# Editing a minibinder against a DUF433 domain-containing protein

Target, from Acidobacteriota: MVAMAELATTLPAPLKVWDDGTIRVGSSRVLLDLVVYHFKQGATAEQIQHSFPSLCLRDVYGSIFYYLEHTEEIETYLVERERQGDEMERQIRNDHGATILQKRLEERRAKQLG

Starting binder: SPNEIAYHFVYLVIKYFIRQLVEYLKEQGVSEEEIKKKRKKMQKISDKFLDEHSGEEYVSDDDFIKLQEKLIKVLD

The two are predicted to dock like this:
């Protein structure tokens, strides 16, 4: 075996699982969901950091690297997050009948018929 | 609390709202180019809201309603 220089070959991911089961980036409350969403839309790490100034660039790159190494696991997590969001939207609608957005869209459609 | 929504769900509900707004634009025959521009504006509004509230565990109904109004204005 060839001896290697004294280079650290492992780094901790800049991710934490919070008590609510969500994955957050760095020391911030910013969701991994948001970083991955923008990355999949073609955003650079620099563009993502600009959209979320609370993040440092290192943690954005670290999050993307982790996603690329654990893509299936993270995609499974994001699917479950999507299901949770669908349920939360239904709870909001039940509390208010229809969301303000839904009411406004129906108003716009009605004006077109008249 | 019934007057609040947990921060970690807000992004997911916003994604749902943006999908509905994009669907509405398609129903109206808006060009793909214009839809793409409006979608980017909606995403910028969303990102700003989420970053500003990232220090909070819950988002109030009032703030959430204001966000919806801002997103709807992009249709114009």
């Amino acid at each position: 075996m060839v001896a290697m220089a004294e280079l650290a070959t492992t780094l901790p991911a800049p991710l934490k699982v919070w008590d609510d089961g969500t994955i957050r980036v760095g020391s911030s409350r910013v969701l991994l969901d948001l970083v991955v969403y923008h990355f999949k839309q073609g955003a650079t790490a620099e563009q993502i950091q600009h959209s979320f100034p609370s993040l440092c660039l290192r943690d954005v790159y670290g999050s993307i690297f982790y996603y690329l190494e654990h893509t299936e696991e993270i995609e499974t997590y994001l699917v479950e997050r999507e299901r949770q969001g669908d349920e939360m939207e239904r709870q909001i609608r039940n509390d208010h009948g229809a969301t303000i957005l839904q009411k406004r869209l129906e108003e716009r459609r009605a004006k077109q018929l008249g | 609390s019934p007057n609040e929504i947990a921060y970690h769900f807000v992004y997911l509900v916003i994604k749902y709202f943006i999908r509905q707004l994009v669907e509405y634009l398609k129903e109206q025959g808006v060009s793909e180019e214009e839809i793409k521009k409006k979608r980017k504006k909606m995403q910028k509004i969303s990102d700003k809201f989420l970053d500003e509230h990232s220090g909070e565990e819950y988002v109030s109904d009032d703030d959430f309603i204001k966000l919806q109004e801002k997103l709807i204005k992009v249709l114009d």

The site is largely helical. The binder's first helix runs past target Arg81, Met88 and Leu101, its second meets target His38 and Phe52, and its third lies against target Leu101, Arg104 and Arg108. All structures and binding outcomes here are computed, not measured.

Each design edits the incumbent, the best design so far. Residues belong to the binder unless marked as the target's.

## Glutamate in place of Tyr7, tyrosine in place of Leu12

Evaluation of this first-helix pair suggests better binding, and the design becomes the incumbent. Tyr7 only grazes the target, whereas glutamate forms a salt bridge with target Arg24. Tyr12 keeps leucine's packing against target Arg81 and Gly85, extends it to target Glu82 and hydrogen-bonds to target Asp33. Either edit could account for the gain.

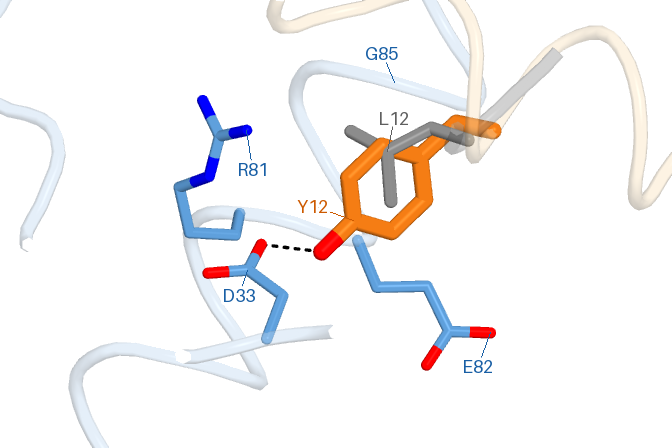
Tyrosine in place of Leu12 near target Asp33, Arg81, Glu82 and Gly85, with the old side chain gray, the new one orange and target residues blue. Only one of the repeated predictions is pictured each time, with dashes for its possible hydrogen bonds; the description keeps to bonds found in a majority of the models.

## Leucine in place of Gln20, glutamate in place of Lys37

The predicted verdict is neutral for binding, so the incumbent stays. Leu20 rests against target Leu101, which glutamine hardly reaches, but this hydrophobic contact brings no evident gain. Position 37, in the second helix, makes no lasting contact with either side chain.

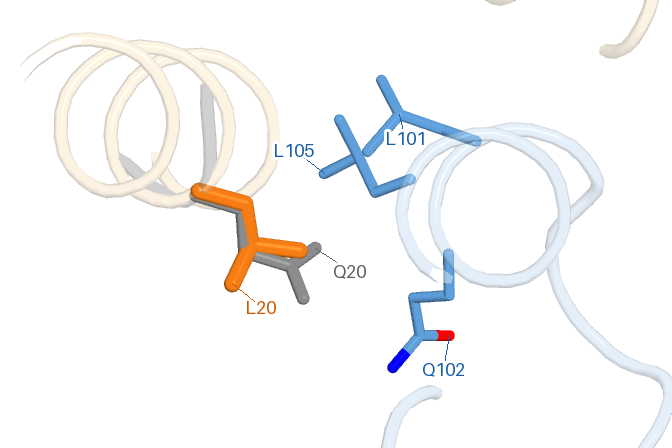
Leucine in place of Gln20 near target Leu101, Gln102 and Leu105.

## Isoleucine in place of Glu7, tyrosine in place of Leu21, arginine in place of Gln28

With these edits, predicted binding appears greatly diminished, and none is kept. Ile7 loses the salt bridge to target Arg24, and Arg28 loses the hydrogen bond to target Gln112. Leu21 touches both target Leu101 and Leu105, while tyrosine retains only the latter, perhaps because its ring fits poorly there.

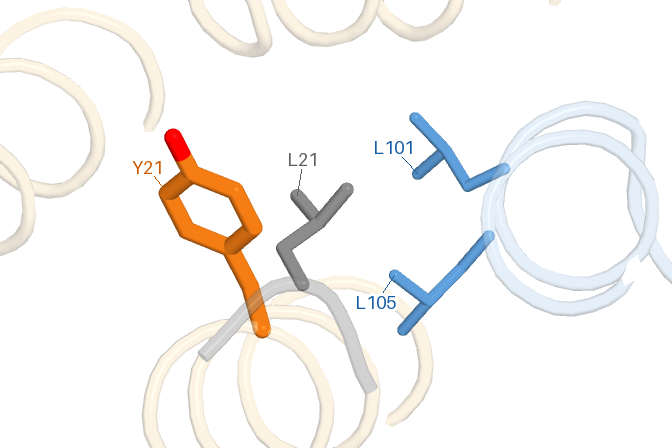
Tyrosine in place of Leu21 near target Leu101 and Leu105.

## Serine in place of His8, glutamate in place of Gln20, leucine in place of Glu27

The binder is predicted to bind much as before, and the incumbent stands. Ser8 keeps a backbone hydrogen bond to target Arg81 but sheds histidine's other contacts. Glu20 meets target Leu101 while nearing the like charge of target Glu89, and Leu27 gives up the salt bridge to target Arg109. The lost contacts seem dispensable here.

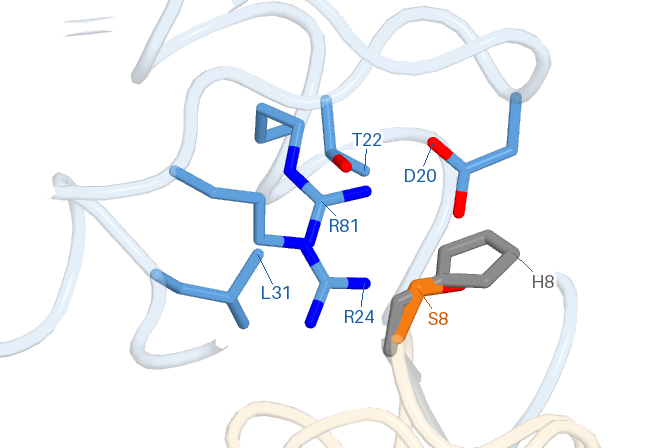
Serine in place of His8 near target Asp20, Thr22, Arg24, Leu31 and Arg81.

## Histidine in place of Tyr12, threonine in place of Val13, methionine in place of Phe17

Modelling suggests poorer binding, and the edits are dropped. His12 still lies against target Arg81 and Gly85 but lacks tyrosine's hydrogen bond to target Asp33, plausibly because it is shorter. Thr13 and Met17 preserve contact with target Ile92 and Leu101 respectively, though either could contribute to the decline.

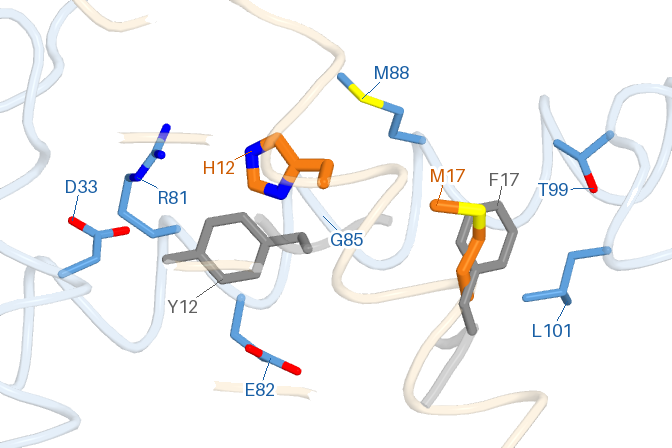
Histidine in place of Tyr12 and methionine in place of Phe17, with target residues including Asp33, Arg81 and Leu101.

## Glutamate in place of Asn3, asparagine in place of Glu7, phenylalanine in place of Glu27

This variant is computed to be strongly destabilizing for binding and is discarded. Position 3 has little contact to lose, but the salt bridges from Glu7 to target Arg24 and from Glu27 to target Arg109 both disappear. Since leucine was tolerated at 27, the Arg24 pairing is the likelier loss to matter.

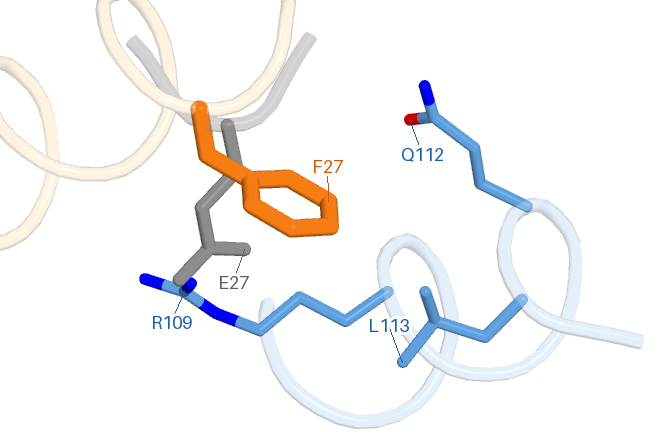
Phenylalanine in place of Glu27 near target Arg109, Gln112 and Leu113.

## Phenylalanine in place of Tyr16, alanine in place of Gly55, phenylalanine in place of Leu75

In their presence, modelled binding appears diminished, leaving the incumbent in place. Without the hydroxyl, Phe16 keeps target Glu89 but loses target Arg93. Ala55, in a loop, remains peripheral. Phe75, in the third helix, spreads from target Arg108 onto target Arg104 and Leu105, while Leu21 loses its packing, hinting at competition for space.

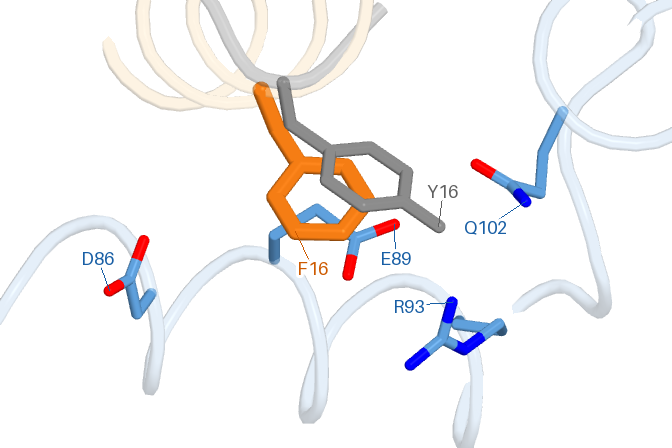
Phenylalanine in place of Tyr16 near target Asp86, Glu89, Arg93 and Gln102.

## Aspartate in place of Tyr16, tyrosine in place of Ile72

The binder is now expected to bind less readily, and neither edit is retained. Asp16 loses target Arg93 and sets a negative charge beside target Glu89, a likely repulsion. Tyr72 gains target Leu105 and a hydrogen bond to target Arg108 but abandons isoleucine's contact with target Leu101.

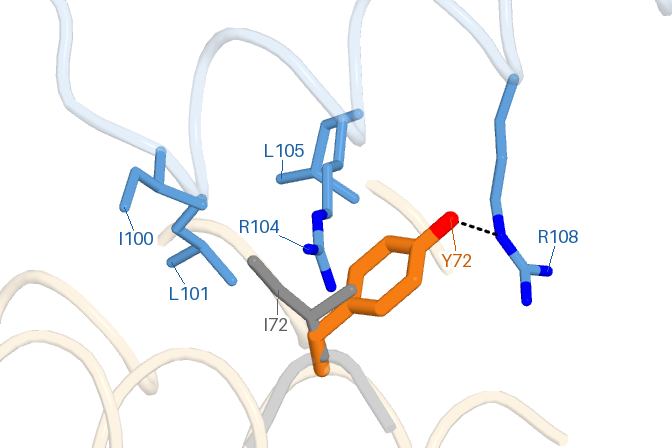
Tyrosine in place of Ile72 near target Ile100, Leu101, Arg104, Leu105 and Arg108.

## Methionine in place of both Gln68 and Ile72

Computation suggests far poorer binding, so the incumbent holds. Gln68 hydrogen-bonds to the backbone of target Ile100 and Leu101, whereas methionine can only pack there. Met72 adds contact with target Leu105 and Arg108. Lost polar contacts and greater side-chain flexibility may both contribute, but the two edits cannot be separated.

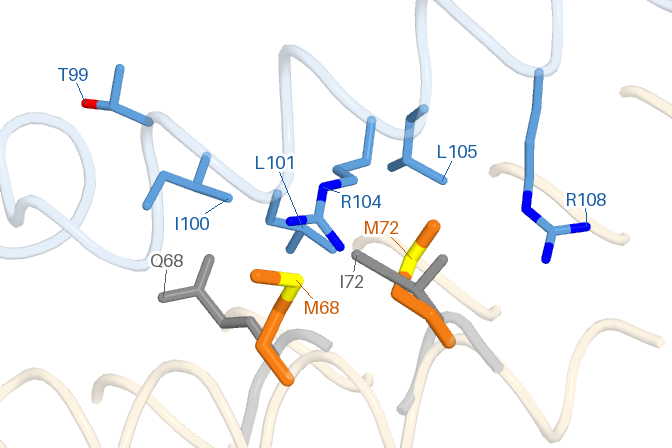
Methionine in place of Gln68 and Ile72, with target residues including Ile100, Leu101 and Arg104.

## Leucine in place of Tyr11, phenylalanine in place of Leu21, tyrosine in place of Glu27

The predicted verdict is severely destabilizing, and the design is set aside. No reliable bound arrangement emerges, so the new contacts are unknown. The edits replace the residues that meet target Leu34 and Tyr37 (Tyr11), target Leu101 and Leu105 (Leu21), and target Arg109 (Glu27).

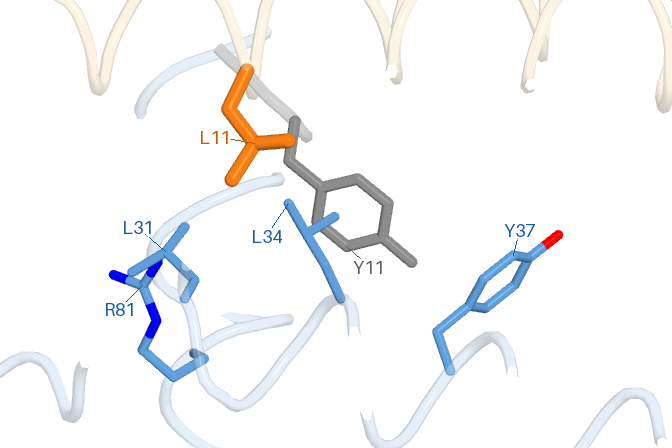
Leucine in place of Tyr11 near target Leu31, Leu34, Tyr37 and Arg81.

## Aspartate in place of Tyr12, lysine in place of Leu21, proline in place of Asp76

Predicted binding appears sharply diminished, and the incumbent remains. Again the binder cannot be placed with confidence. Chemically, Asp12 would bring an acid near target Asp33 and Glu82, Lys21 would put a charge against the target's leucines, and the terminal Pro76 would remove the side chain that pairs with target Arg108.

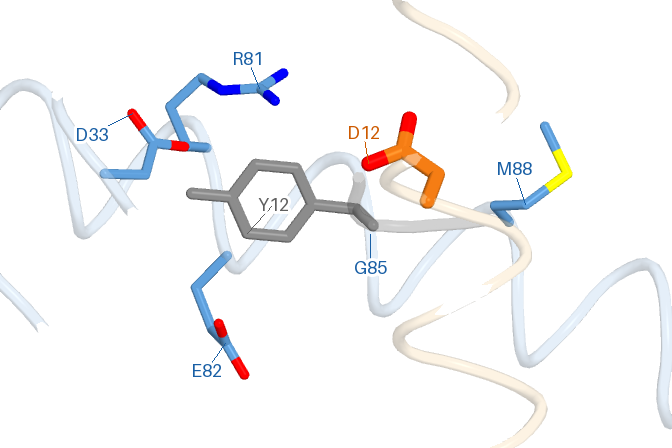
Aspartate in place of Tyr12 near target Asp33, Arg81, Glu82, Gly85 and Met88.

## Asparagine in place of Phe17, leucine in place of Gln20, asparagine in place of Glu56

The binder is predicted to bind more readily, and this design becomes the incumbent. Asn17 keeps contact with target Leu101, Leu20 now meets target Leu101 and Gln102, and loop position 56 makes no steady contact before or after. Gln68 loses its hydrogen bonds to the target backbone, so those are apparently not essential. Leu20 brought no gain alongside Glu37, and the contacts do not clearly explain this one.

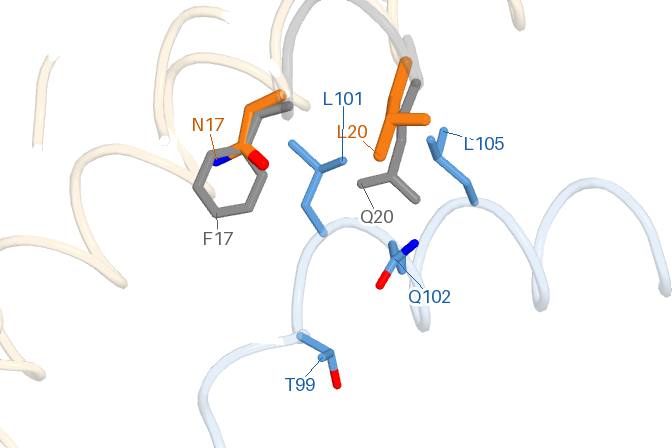
Leucine in place of Gln20 and asparagine in place of Phe17 near target Thr99, Leu101, Gln102 and Leu105.

## Tyrosine in place of Glu7, aspartate in place of His8, tyrosine in place of Phe9

Modelling suggests better binding, and all three edits pass into the new incumbent. The restored Tyr7 lies against target Arg29. Asp8 gives up histidine's contacts, including those with target Arg81, but takes over the salt bridge to target Arg24, despite the nearby like charge of target Asp20. This handover may explain why losing Glu7 is tolerated here. Tyr9 keeps target Met88 and trades target Gln84 and Gly85 for the hydrophobic target Ile92.

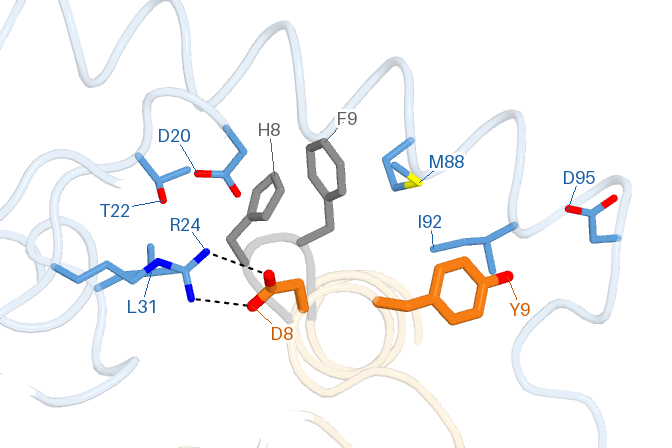
Aspartate in place of His8 and tyrosine in place of Phe9, with target residues including Asp20, Arg24, Met88 and Ile92.

## Serine in place of Asp51, glutamine in place of Gly55, lysine in place of Asp61

This variant is computed to be neutral for binding and is not adopted. Ser51, in the second helix, preserves aspartate's packing against target Phe52 and hydrogen bonding to target Ser54. Gln55 loses glycine's backbone hydrogen bond to target Arg29, and position 61 stays clear of the target.

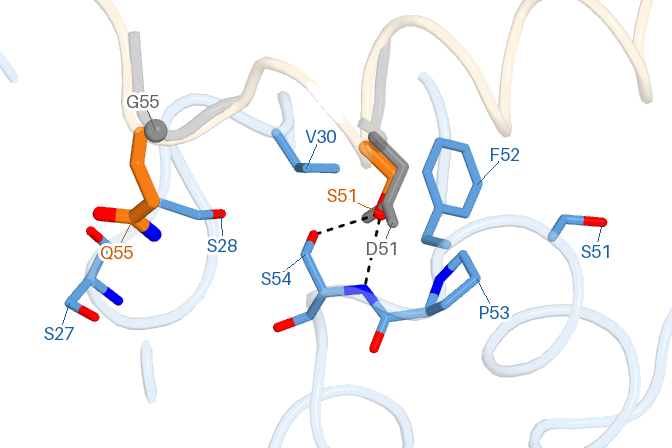
Serine in place of Asp51 and glutamine in place of Gly55, with target residues including Ser28, Phe52 and Ser54.

## Glutamine in place of Lys44, serine in place of Asp51

With this pair, predicted binding appears unaffected, and the incumbent stays. Neither residue at 44 holds a contact. Ser51 again hydrogen-bonds to target Ser54, suggesting that this position needs no charge.

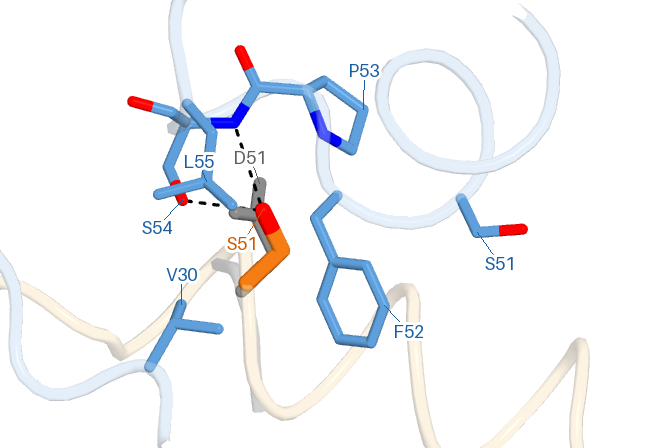
Serine in place of Asp51, with target residues including Phe52, Pro53 and Ser54.

## Alanine in place of Asp47, glutamine in place of Lys48, leucine in place of Ile72

The binder is expected to bind less readily, and the edits are dropped. Ala47 keeps target Phe52 but cannot make aspartate's hydrogen bond to target His38, a plausible cost. Gln48 settles against target Ser51, and Leu72 adds target Leu105 to isoleucine's contacts, without rescuing the design.

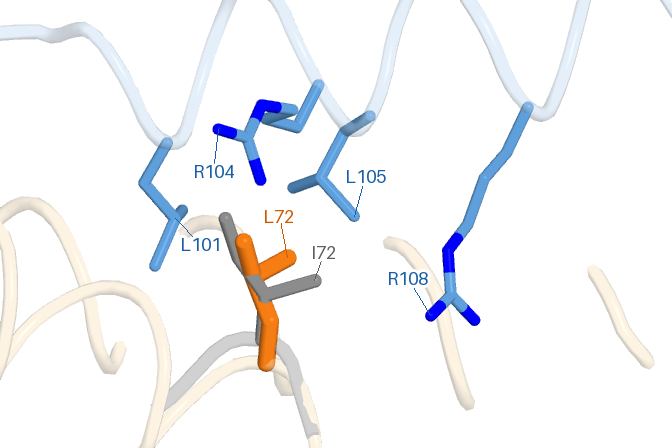
Leucine in place of Ile72 near target Leu101, Arg104, Leu105 and Arg108.

## The final design

The best design carries Asp8, Tyr9, Tyr12, Asn17, Leu20 and Asn56, with position 7 back at tyrosine. Its modelled interface is confident, and its predicted binding is far better than the starting binder's.

Final binder: SPNEIAYDYVYYVIKYNIRLLVEYLKEQGVSEEEIKKKRKKMQKISDKFLDEHSGNEYVSDDDFIKLQEKLIKVLD

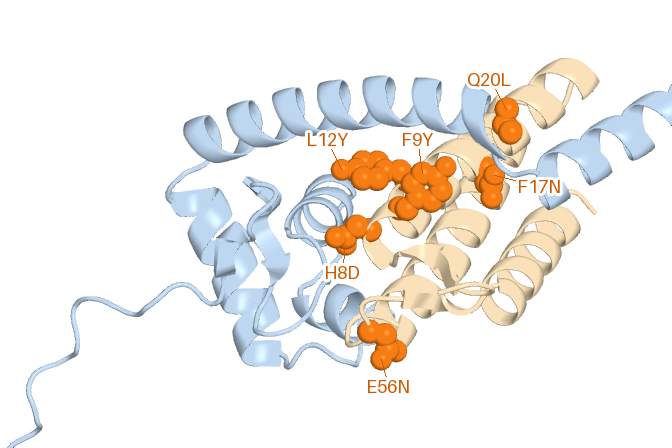
The final complex, with the target pale blue, the binder pale orange and side chains that differ from the start as orange spheres.

## What the target favors

The predictions favor a first helix combining aromatic packing with an acid, at position 7 or 8, that pairs with target Arg24. In the final model, Tyr9 covers target Met88 and Ile92, Tyr11 meets target Leu31 and Leu34, Tyr12 lies over target Gly85 and hydrogen-bonds to target Arg81, and Tyr16 spans target Glu89 and Arg93.

Around target Leu101 and Leu105, they favor aliphatic Leu21 and Ile72, with Leu20 alongside. In the second helix, they support a hydrogen-bonding residue at 47 for target His38, and either aspartate or serine at 51 for target Ser54.

The predictions disfavor leaving target Arg24 unpaired, putting aspartate at 12 or 16, and placing a ring or charge at 21. Every design replacing Ile72 also fares worse, even with broader contact. Because all edits come in groups, these preferences remain inferences.